# How an antibody Fv fits a Mesorhizobium PqqD family protein

The surface this Fv covers on its target, a PqqD family protein from Mesorhizobium, spans a short strand, neighbouring helices and their loops, mixing hydrophobic side chains with acidic ones.

Target: MVEIASEMVLRLADDASVQHVGDGAVVLLARSGQLYTCNGTTEAFLDKVDGARSLDQIVDLLSDEFEVDKHMLDQDMAALAAELVTEGILADPGA

Starting Fv: VH: QVQLVQSGAEVKKPGASVKVSCKAFGYFFAIYDIHWVRQAPGQGLEWVGWINPFKGKTNYAQKFQGRVTMTRDTSISTAYMELSRLRSDDTAVYYCARAKMFGLALDIWGQGTMVTVSS VL: DIQMTQSPSSVSASVGDRVTIACRASESIFNFLNWYQQRPGKAPQLLIYAASYLQSGVPSRFSGSGSGTDFTLTINSLQPEDFATYYCQQHKSSRFTFGGGTKLEIK

A model of the two together, with the target as the first chain:
Amino acid sequence: MVEIASEMVLRLADDASVQHVGDGAVVLLARSGQLYTCNGTTEAFLDKVDGARSLDQIVDLLSDEFEVDKHMLDQDMAALAAELVTEGILADPGA
Amino acid sequence: QVQLVQSGAEVKKPGASVKVSCKAFGYFFAIYDIHWVRQAPGQGLEWVGWINPFKGKTNYAQKFQGRVTMTRDTSISTAYMELSRLRSDDTAVYYCARAKMFGLALDIWGQGTMVTVSS
Amino acid sequence: DIQMTQSPSSVSASVGDRVTIACRASESIFNFLNWYQQRPGKAPQLLIYAASYLQSGVPSRFSGSGSGTDFTLTINSLQPEDFATYYCQQHKSSRFTFGGGTKLEIK
Repeated sequence: MVEIASEMVLRLADDASVQHVGDGAVVLLARSGQLYTCNGTTEAFLDKVDGARSLDQIVDLLSDEFEVDKHMLDQDMAALAAELVTEGILADPGA
Repeated sequence: QVQLVQSGAEVKKPGASVKVSCKAFGYFFAIYDIHWVRQAPGQGLEWVGWINPFKGKTNYAQKFQGRVTMTRDTSISTAYMELSRLRSDDTAVYYCARAKMFGLALDIWGQGTMVTVSS
Repeated sequence: DIQMTQSPSSVSASVGDRVTIACRASESIFNFLNWYQQRPGKAPQLLIYAASYLQSGVPSRFSGSGSGTDFTLTINSLQPEDFATYYCQQHKSSRFTFGGGTKLEIK
């Protein structure tokens, strides 16, 4: 459904707010009132989303920081980004 | 097609250690936490801990702190739980389960691994 | 750790009945509560997440409600396959805890 190319710049949805809690994060979508608890992988990813970095820049930062194989990370982070767009946590880059 | 497949049943003596594996299929292993939950015969579910496969970070239930070690190998999409200094009340089925990104619910469960501790 | 108390511990009911199972948390857990079904000899299966959202493939006769400390699972028009044990589970704390379970027996 949603594809996130490596050069796409990622940003939070306008109504999303992120609060870091313990080993992860909580996301509120203000319009729906939906709360999401996010795991540590998603929290680390969201820490790098600033509306200026592309997906591949985010992946570079994560691979350097966490000693993860960049090759596997590219596919996994693209899938994560797509899921976050589908759930409305990230802004749809095609909208 | 999404599934978790665990290693086979183990019989151990008190004082030994056991290491159970949990191999993931059909999804991107790194983006979901893996939880371990055990169930003694005729008893309820007891949470043991979780591991984040991306960073390798762990969190354990207090009663298992110092006896359990959770690890993973992302190259083969496999999580491990090692429990040491086994005693008879560690006899249980040990499950691995994947936590959803949203609601952190355990949406995919392995088939369970029976660990029997007897003298 | 956050204690989760389920009631009743067991219940007998007939096919077609409406059954309600309660779960109480020792402190507010917002809507960070999940429900699982475990049939005899099987691994648990997720029924409801975030207190009230049905997992994909779960029949609409199941519903969840509540927030804060008091939560309920309701089964409308009980079916024979609903014979199982049901567990609530909180994830507000990084250390998850389960309720003690409710065994549902079909008369």

All structures and binding outcomes here are computational estimates, and none has been measured. Binder residues are marked HC (heavy chain) or LC (light chain), and unmarked residues belong to the target. Numbering is sequential along each chain. Each design modifies the template, meaning the best design so far.

## Design 1

With isoleucine in place of HC Phe28 and tyrosine in place of HC Asp33, the Fv is predicted to perform on par with the starting template. The pose shifts: HC Ile28 rests against Met72 and Leu73 instead of Asp76, and HC Tyr33 hydrogen-bonds to Asp23, whereas the aspartate hardly reached the target. HC Asn52 loses its bond to Thr41, so gains and losses may cancel. Neither change is kept.

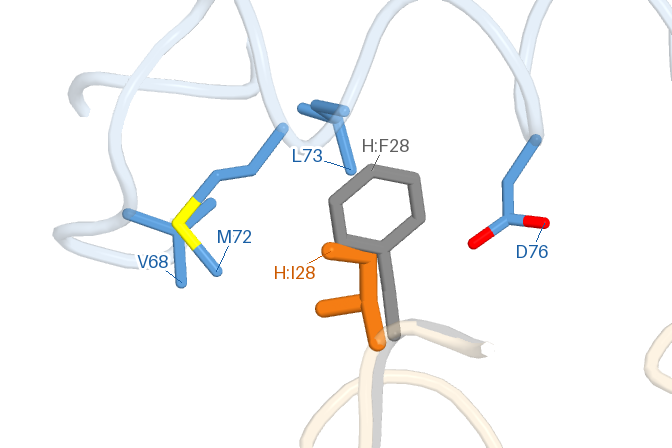
Isoleucine (orange) in place of HC Phe28 (gray, overlaid on the new pose), with target Met72, Leu73 and Asp76 in blue. Here and below, any dashes link polar atoms that lie close in one sampled model; some don't hold up in repeat predictions, and the text doesn't count them.

## Design 2

With proline in place of HC Asp33, predicted affinity falls sharply. The aspartate only grazes Asn39 and Gly40, and the variant has no reliable pose to interpret. Proline restricts the backbone and lacks an amide hydrogen, so it may distort CDR-H1.

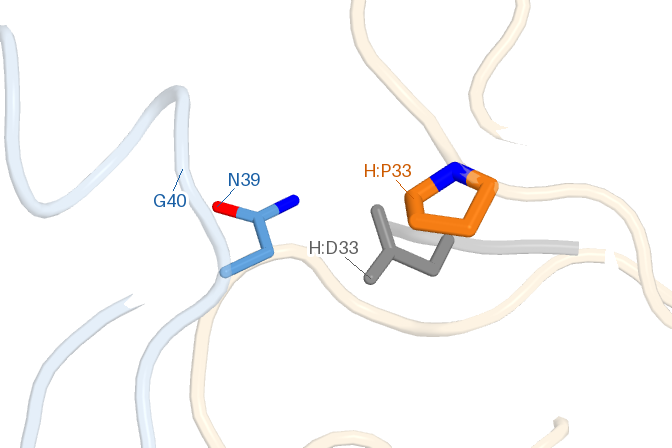
Proline in place of HC Asp33, near Asn39 and Gly40.

## Design 3

Alanine in place of HC Phe28 outperforms the template in the predictions. The ring's packing against Asp76 gives way to a hydrogen bond from the CDR-H1 backbone. The pose shifts, bringing HC Ile31 against Phe66 and Leu73 at the cost of some CDR-H2 contacts. A smaller side chain plausibly lets the loop settle closer to the helix. This becomes the template.

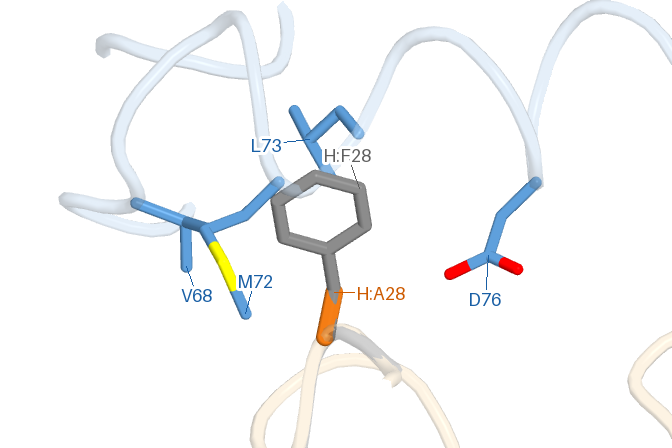
Alanine in place of HC Phe28 near Leu73 and Asp76, with the old binder overlaid on the new pose.

## Design 4

The short version for valine in place of HC Ala28 and tyrosine in place of LC Phe32: likely worse binding. HC Val28 keeps the backbone bond to Asp76, and LC Tyr32 covers Leu35 and Thr37 as phenylalanine did. However, HC Ile31 leaves Phe66 and Leu73, and HC Tyr32 loses its bond to Asp76. Valine may unsettle CDR-H1, though neither change is tested alone.

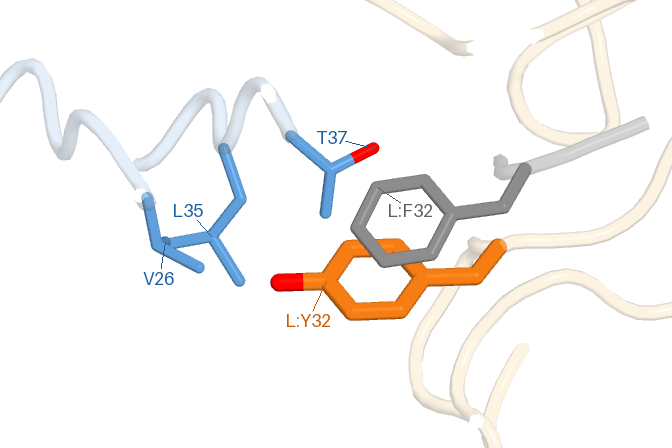
Tyrosine in place of LC Phe32, near Val26, Leu35 and Thr37.

## Design 5

With leucine in place of HC Ala28 and isoleucine in place of HC Phe54, the Fv is predicted to perform worse than the template. HC Leu28 loses the backbone bond to Asp76, again suggesting that bulk is unhelpful there. In CDR-H2, HC Ile54 touches Phe66 but misses Glu65, which the ring also reached.

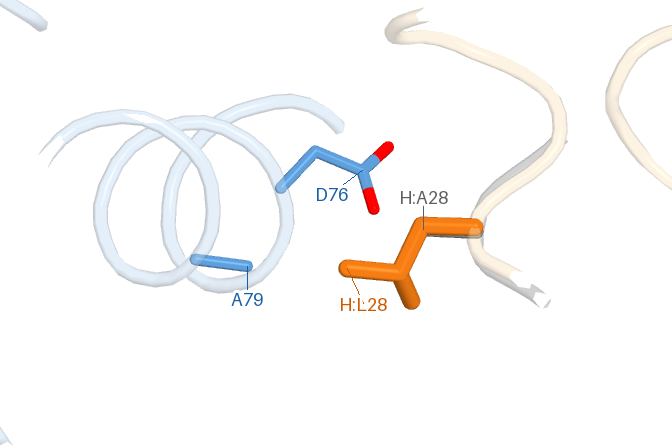
Leucine in place of HC Ala28 near Asp76 and Ala79, with the old binder overlaid on the new pose.

## Design 6

With leucine in place of HC Ile31, asparagine in place of HC Phe54 and arginine in place of LC Tyr53, predicted affinity rises substantially. HC Leu31 keeps its backbone bonds to Asn39 and Thr41 and extends its packing to Val68 and Asp76. HC Asn54 still lies against Phe66, but its amide also bonds to the backbone of Glu65 and Glu67, which a phenyl ring cannot do.

In CDR-L2, LC Arg53 trades a hydrogen bond to Gln34 for a salt bridge with Glu87. Framework residue HC Thr74 also gains a bond to Glu67. The credit cannot be divided among the three changes, and all enter the template.

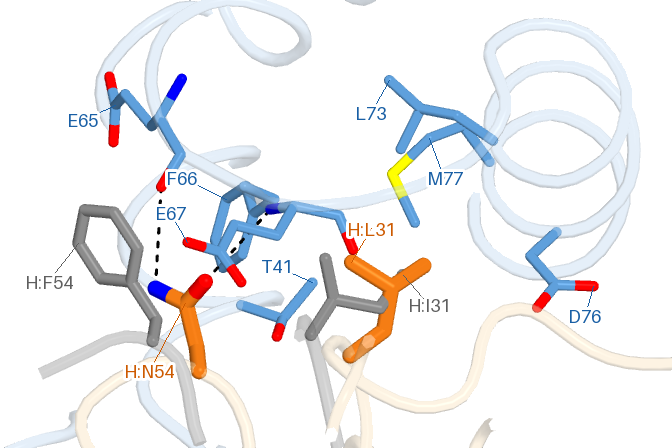
Leucine in place of HC Ile31 and asparagine in place of HC Phe54, near Thr41, Glu65, Phe66 and Glu67.

## Design 7

Tyrosine in place of HC Asn54, histidine in place of HC Phe102 and lysine in place of LC Arg53 together fall far below the template in predicted binding. HC Tyr54 loses both bonds to the target backbone, and the shorter LC Lys53 misses the Glu87 bridge despite its charge. In CDR-H3, HC His102 retains Cys38 and Leu84 but gives up Tyr36, Glu83 and Glu87, perhaps being too polar for this patch.

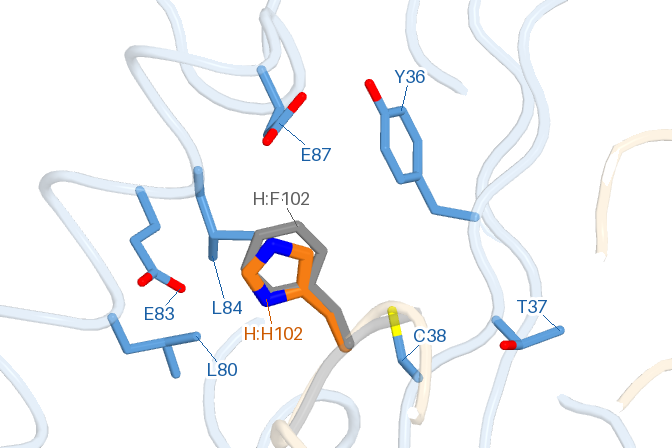
Histidine in place of HC Phe102, near Tyr36, Cys38, Glu83 and Leu84.

## Design 8

In short, tryptophan in place of HC Asn54 with tyrosine in place of LC Arg53 is expected to weaken binding. HC Trp54 leans on Ala44 and Phe66 without asparagine's hydrogen bonds, and LC Tyr53 finds no lasting partner. The Glu87 bridge disappears, as does one between HC Lys100 and Glu83. Aromatic surface seems a poor substitute for these polar links.

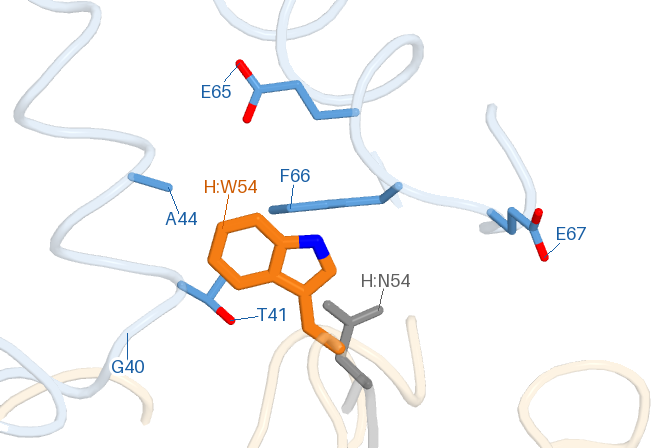
Tryptophan in place of HC Asn54, near Ala44, Glu65, Phe66 and Glu67.

## Design 9

With arginine in place of HC Tyr27, methionine in place of HC Leu31 and glycine in place of LC Arg53, the Fv is predicted to perform far worse. HC Arg27 turns a marginal contact into a salt bridge with Asp76, while HC Met31 exchanges Phe66 and Asp76 for Met77. Glu87 loses both its bridge and its bond to LC Tyr49, and the Glu83 bridge goes too. The new charge pair apparently cannot compensate.

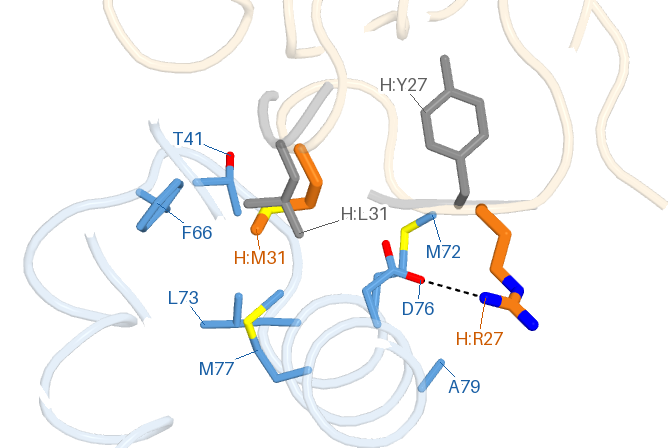
Methionine in place of HC Leu31 and arginine in place of HC Tyr27, near Thr41, Asp76 and Met77.

## Design 10

With valine in place of HC Leu31 and phenylalanine in place of HC Ala99, modelled affinity decreases. The shorter valine keeps the backbone bonds but no longer reaches Val68, Leu73 or Asp76. HC position 99 makes no stable target contact with either side chain. Further away, LC Phe30 leaves Leu35 and LC Tyr49 loses Glu87.

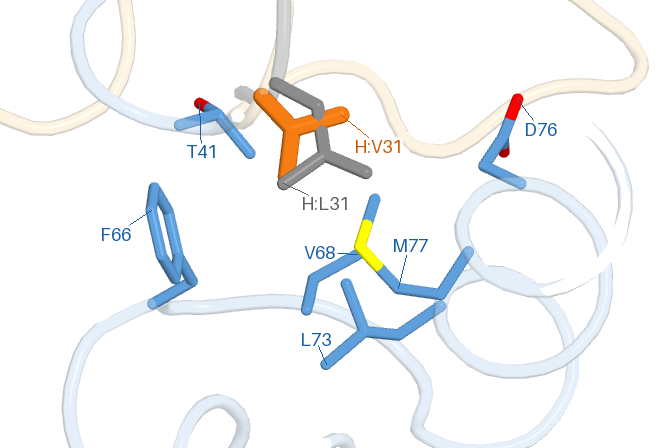
Valine in place of HC Leu31, near Thr41, Phe66, Val68 and Leu73.

## Design 11

Tyrosine in place of HC Leu31, phenylalanine in place of HC Leu104 and glycine in place of LC His91 are predicted to underperform the template by a wide margin. HC Tyr31 loses Asp76, while HC Phe104 adds Cys38 to its contacts with Thr37 and Asn39. Glycine removes the CDR-L3 side chain that hydrogen-bonds to Thr37, and both heavy-chain bonds to Glu67 vanish. Those losses probably outweigh the added packing.

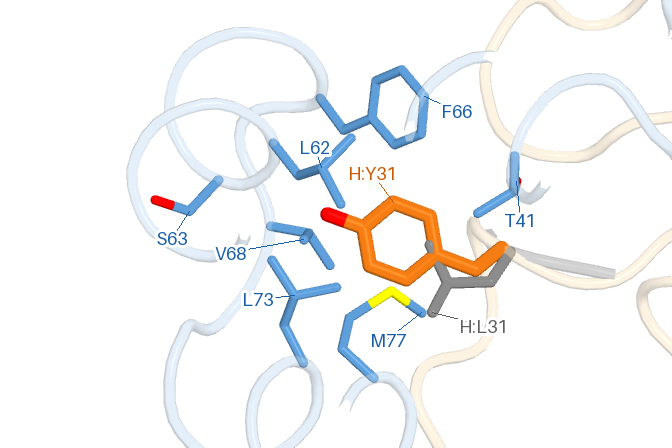
Tyrosine in place of HC Leu31, near Thr41, Phe66, Val68 and Leu73.

## Design 12

The short version for valine in place of HC Leu31 alone: likely no change in binding. Contacts with Val68, Leu73 and Asp76 go, but the backbone bonds and the packing against Thr41 and Phe66 remain, and seem sufficient. This points to HC Phe99, alone or combined with valine, as the problem in Design 10. The template keeps leucine.

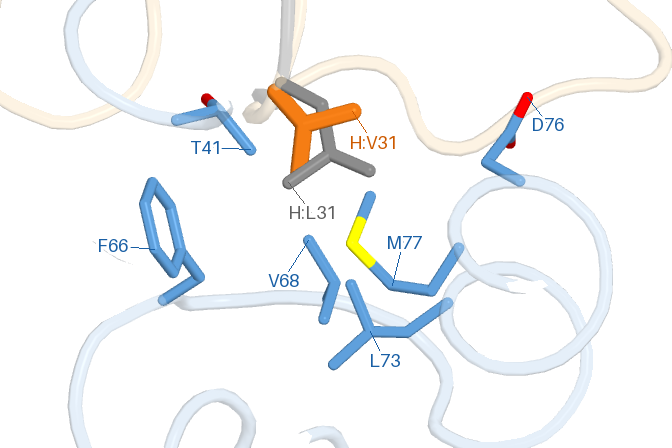
Valine in place of HC Leu31, near Thr41, Phe66, Leu73 and Asp76.

## Design 13

With proline in place of HC Met101 and isoleucine in place of HC Phe102, the Fv is predicted to perform better than the template. HC Pro101 preserves the backbone bonds to Asn39 and Thr42, although its packing narrows to Leu80. HC Ile102 exchanges Cys38 and Glu87 for Leu80 while holding Tyr36, Glu83 and Leu84. Proline may stiffen CDR-H3 and isoleucine may fit the leucines better, but the contacts alone do not explain the gain. Both changes are carried forward.

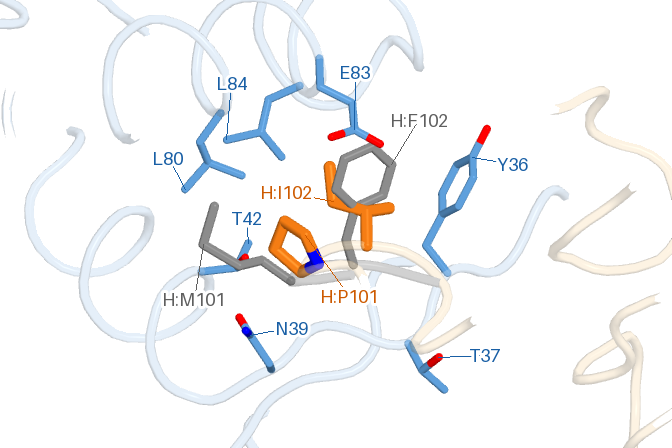
Isoleucine in place of HC Phe102 and proline in place of HC Met101, near Tyr36, Asn39, Leu80 and Leu84.

## Design 14

With valine in place of HC Leu31, serine in place of HC Tyr32 and leucine in place of LC Phe32, computed affinity drops. LC Leu32 still covers Leu35 and Thr37, but the small HC Ser32 loses tyrosine's bond and packing with Asp76. The pose shifts, HC Val31 moves from Thr41 and Phe66 toward Leu80, and HC Ala28 loses its Asp76 bond. Valine was tolerated earlier, so serine is a reasonable suspect.

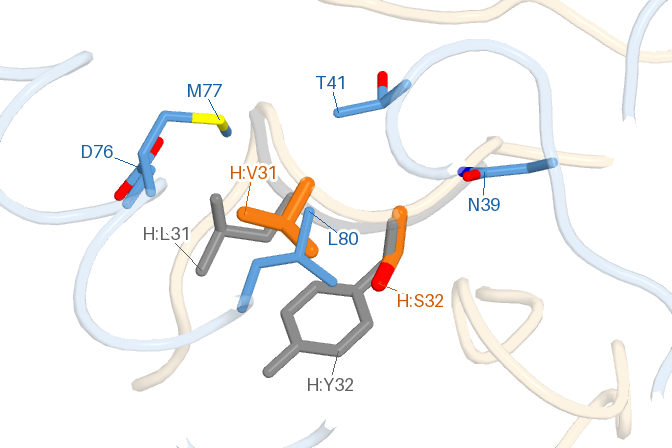
Valine in place of HC Leu31 and serine in place of HC Tyr32 near Asn39, Asp76 and Leu80, with the old binder overlaid on the new pose.

## Design 15

Phenylalanine in place of HC Leu31 with valine in place of HC Ile102 trails far behind the template in predicted binding. HC Phe31 reaches Met77 but loses Phe66, Leu73, Asp76 and the backbone bond to Thr41, while HC Tyr32 also releases Asp76. HC Val102 touches Tyr36 and Cys38 but leaves the helix. The ring may be too large for its site, and valine too short.

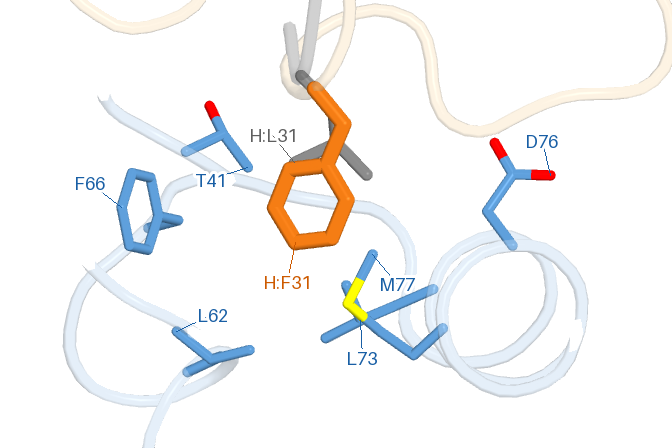
Phenylalanine in place of HC Leu31, near Thr41, Phe66 and Met77.

## Design 16

In short, threonine in place of HC Leu31, aspartate in place of HC Asn54 and glutamate in place of HC Pro101 are expected to weaken binding greatly. HC Thr31 loses Leu73 and Asp76, HC Asp54 loses the bond to the Glu65 backbone, and HC Tyr32 leaves Asp76. HC Glu101 gives up the Thr42 bond and sits near Glu83. Added negative charge is probably repelled by this acidic surface.

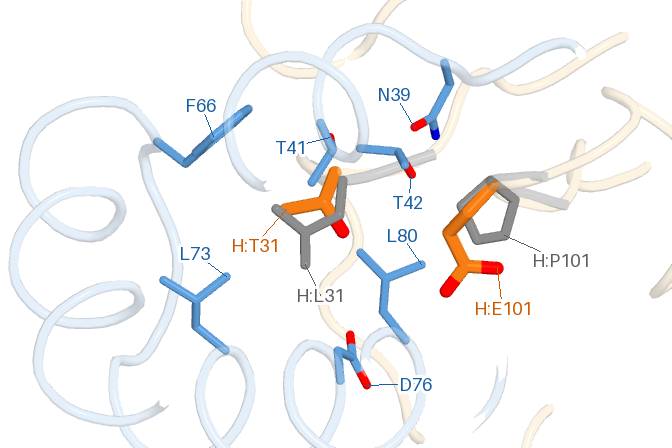
Threonine in place of HC Leu31 and glutamate in place of HC Pro101, near Asn39, Thr41, Thr42 and Leu80.

## What the target wants

Design 13 is the best overall, with predicted binding far better than the start. It carries HC Ala28, HC Leu31, HC Asn54, HC Pro101, HC Ile102 and LC Arg53.

Final Fv: VH: QVQLVQSGAEVKKPGASVKVSCKAFGYAFALYDIHWVRQAPGQGLEWVGWINPNKGKTNYAQKFQGRVTMTRDTSISTAYMELSRLRSDDTAVYYCARAKPIGLALDIWGQGTMVTVSS VL: DIQMTQSPSSVSASVGDRVTIACRASESIFNFLNWYQQRPGKAPQLLIYAASRLQSGVPSRFSGSGSGTDFTLTINSLQPEDFATYYCQQHKSSRFTFGGGTKLEIK

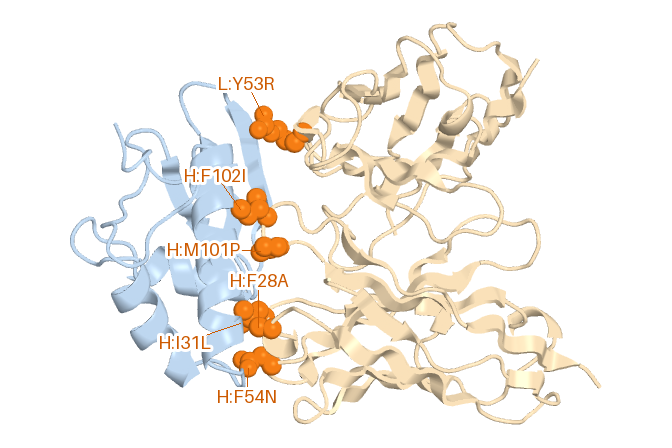
The final complex, with the target pale blue, the binder pale orange and side chains that differ from the start as orange spheres.

In CDR-H1, the predictions favor a small residue at HC 28, leucine or valine at HC 31 against Thr41 and Phe66, and HC Tyr32 bonded to Asp76. In CDR-H3, they favor HC Pro101 and HC Ile102 against the hydrophobic patch around Leu80. The preferred polar links join an amide at HC 54 to the backbone of Glu65 and Glu67, LC His91 to Thr37, HC Lys100 to Glu83 and LC Arg53 to Glu87.

Most of this evidence comes from combined changes, so individual preferences are tentative. The predictions argue against proline at HC 33, bulk at HC 28 or HC 99, aromatic rings at HC 31 or HC 54, and new acidic side chains facing the target's glutamates.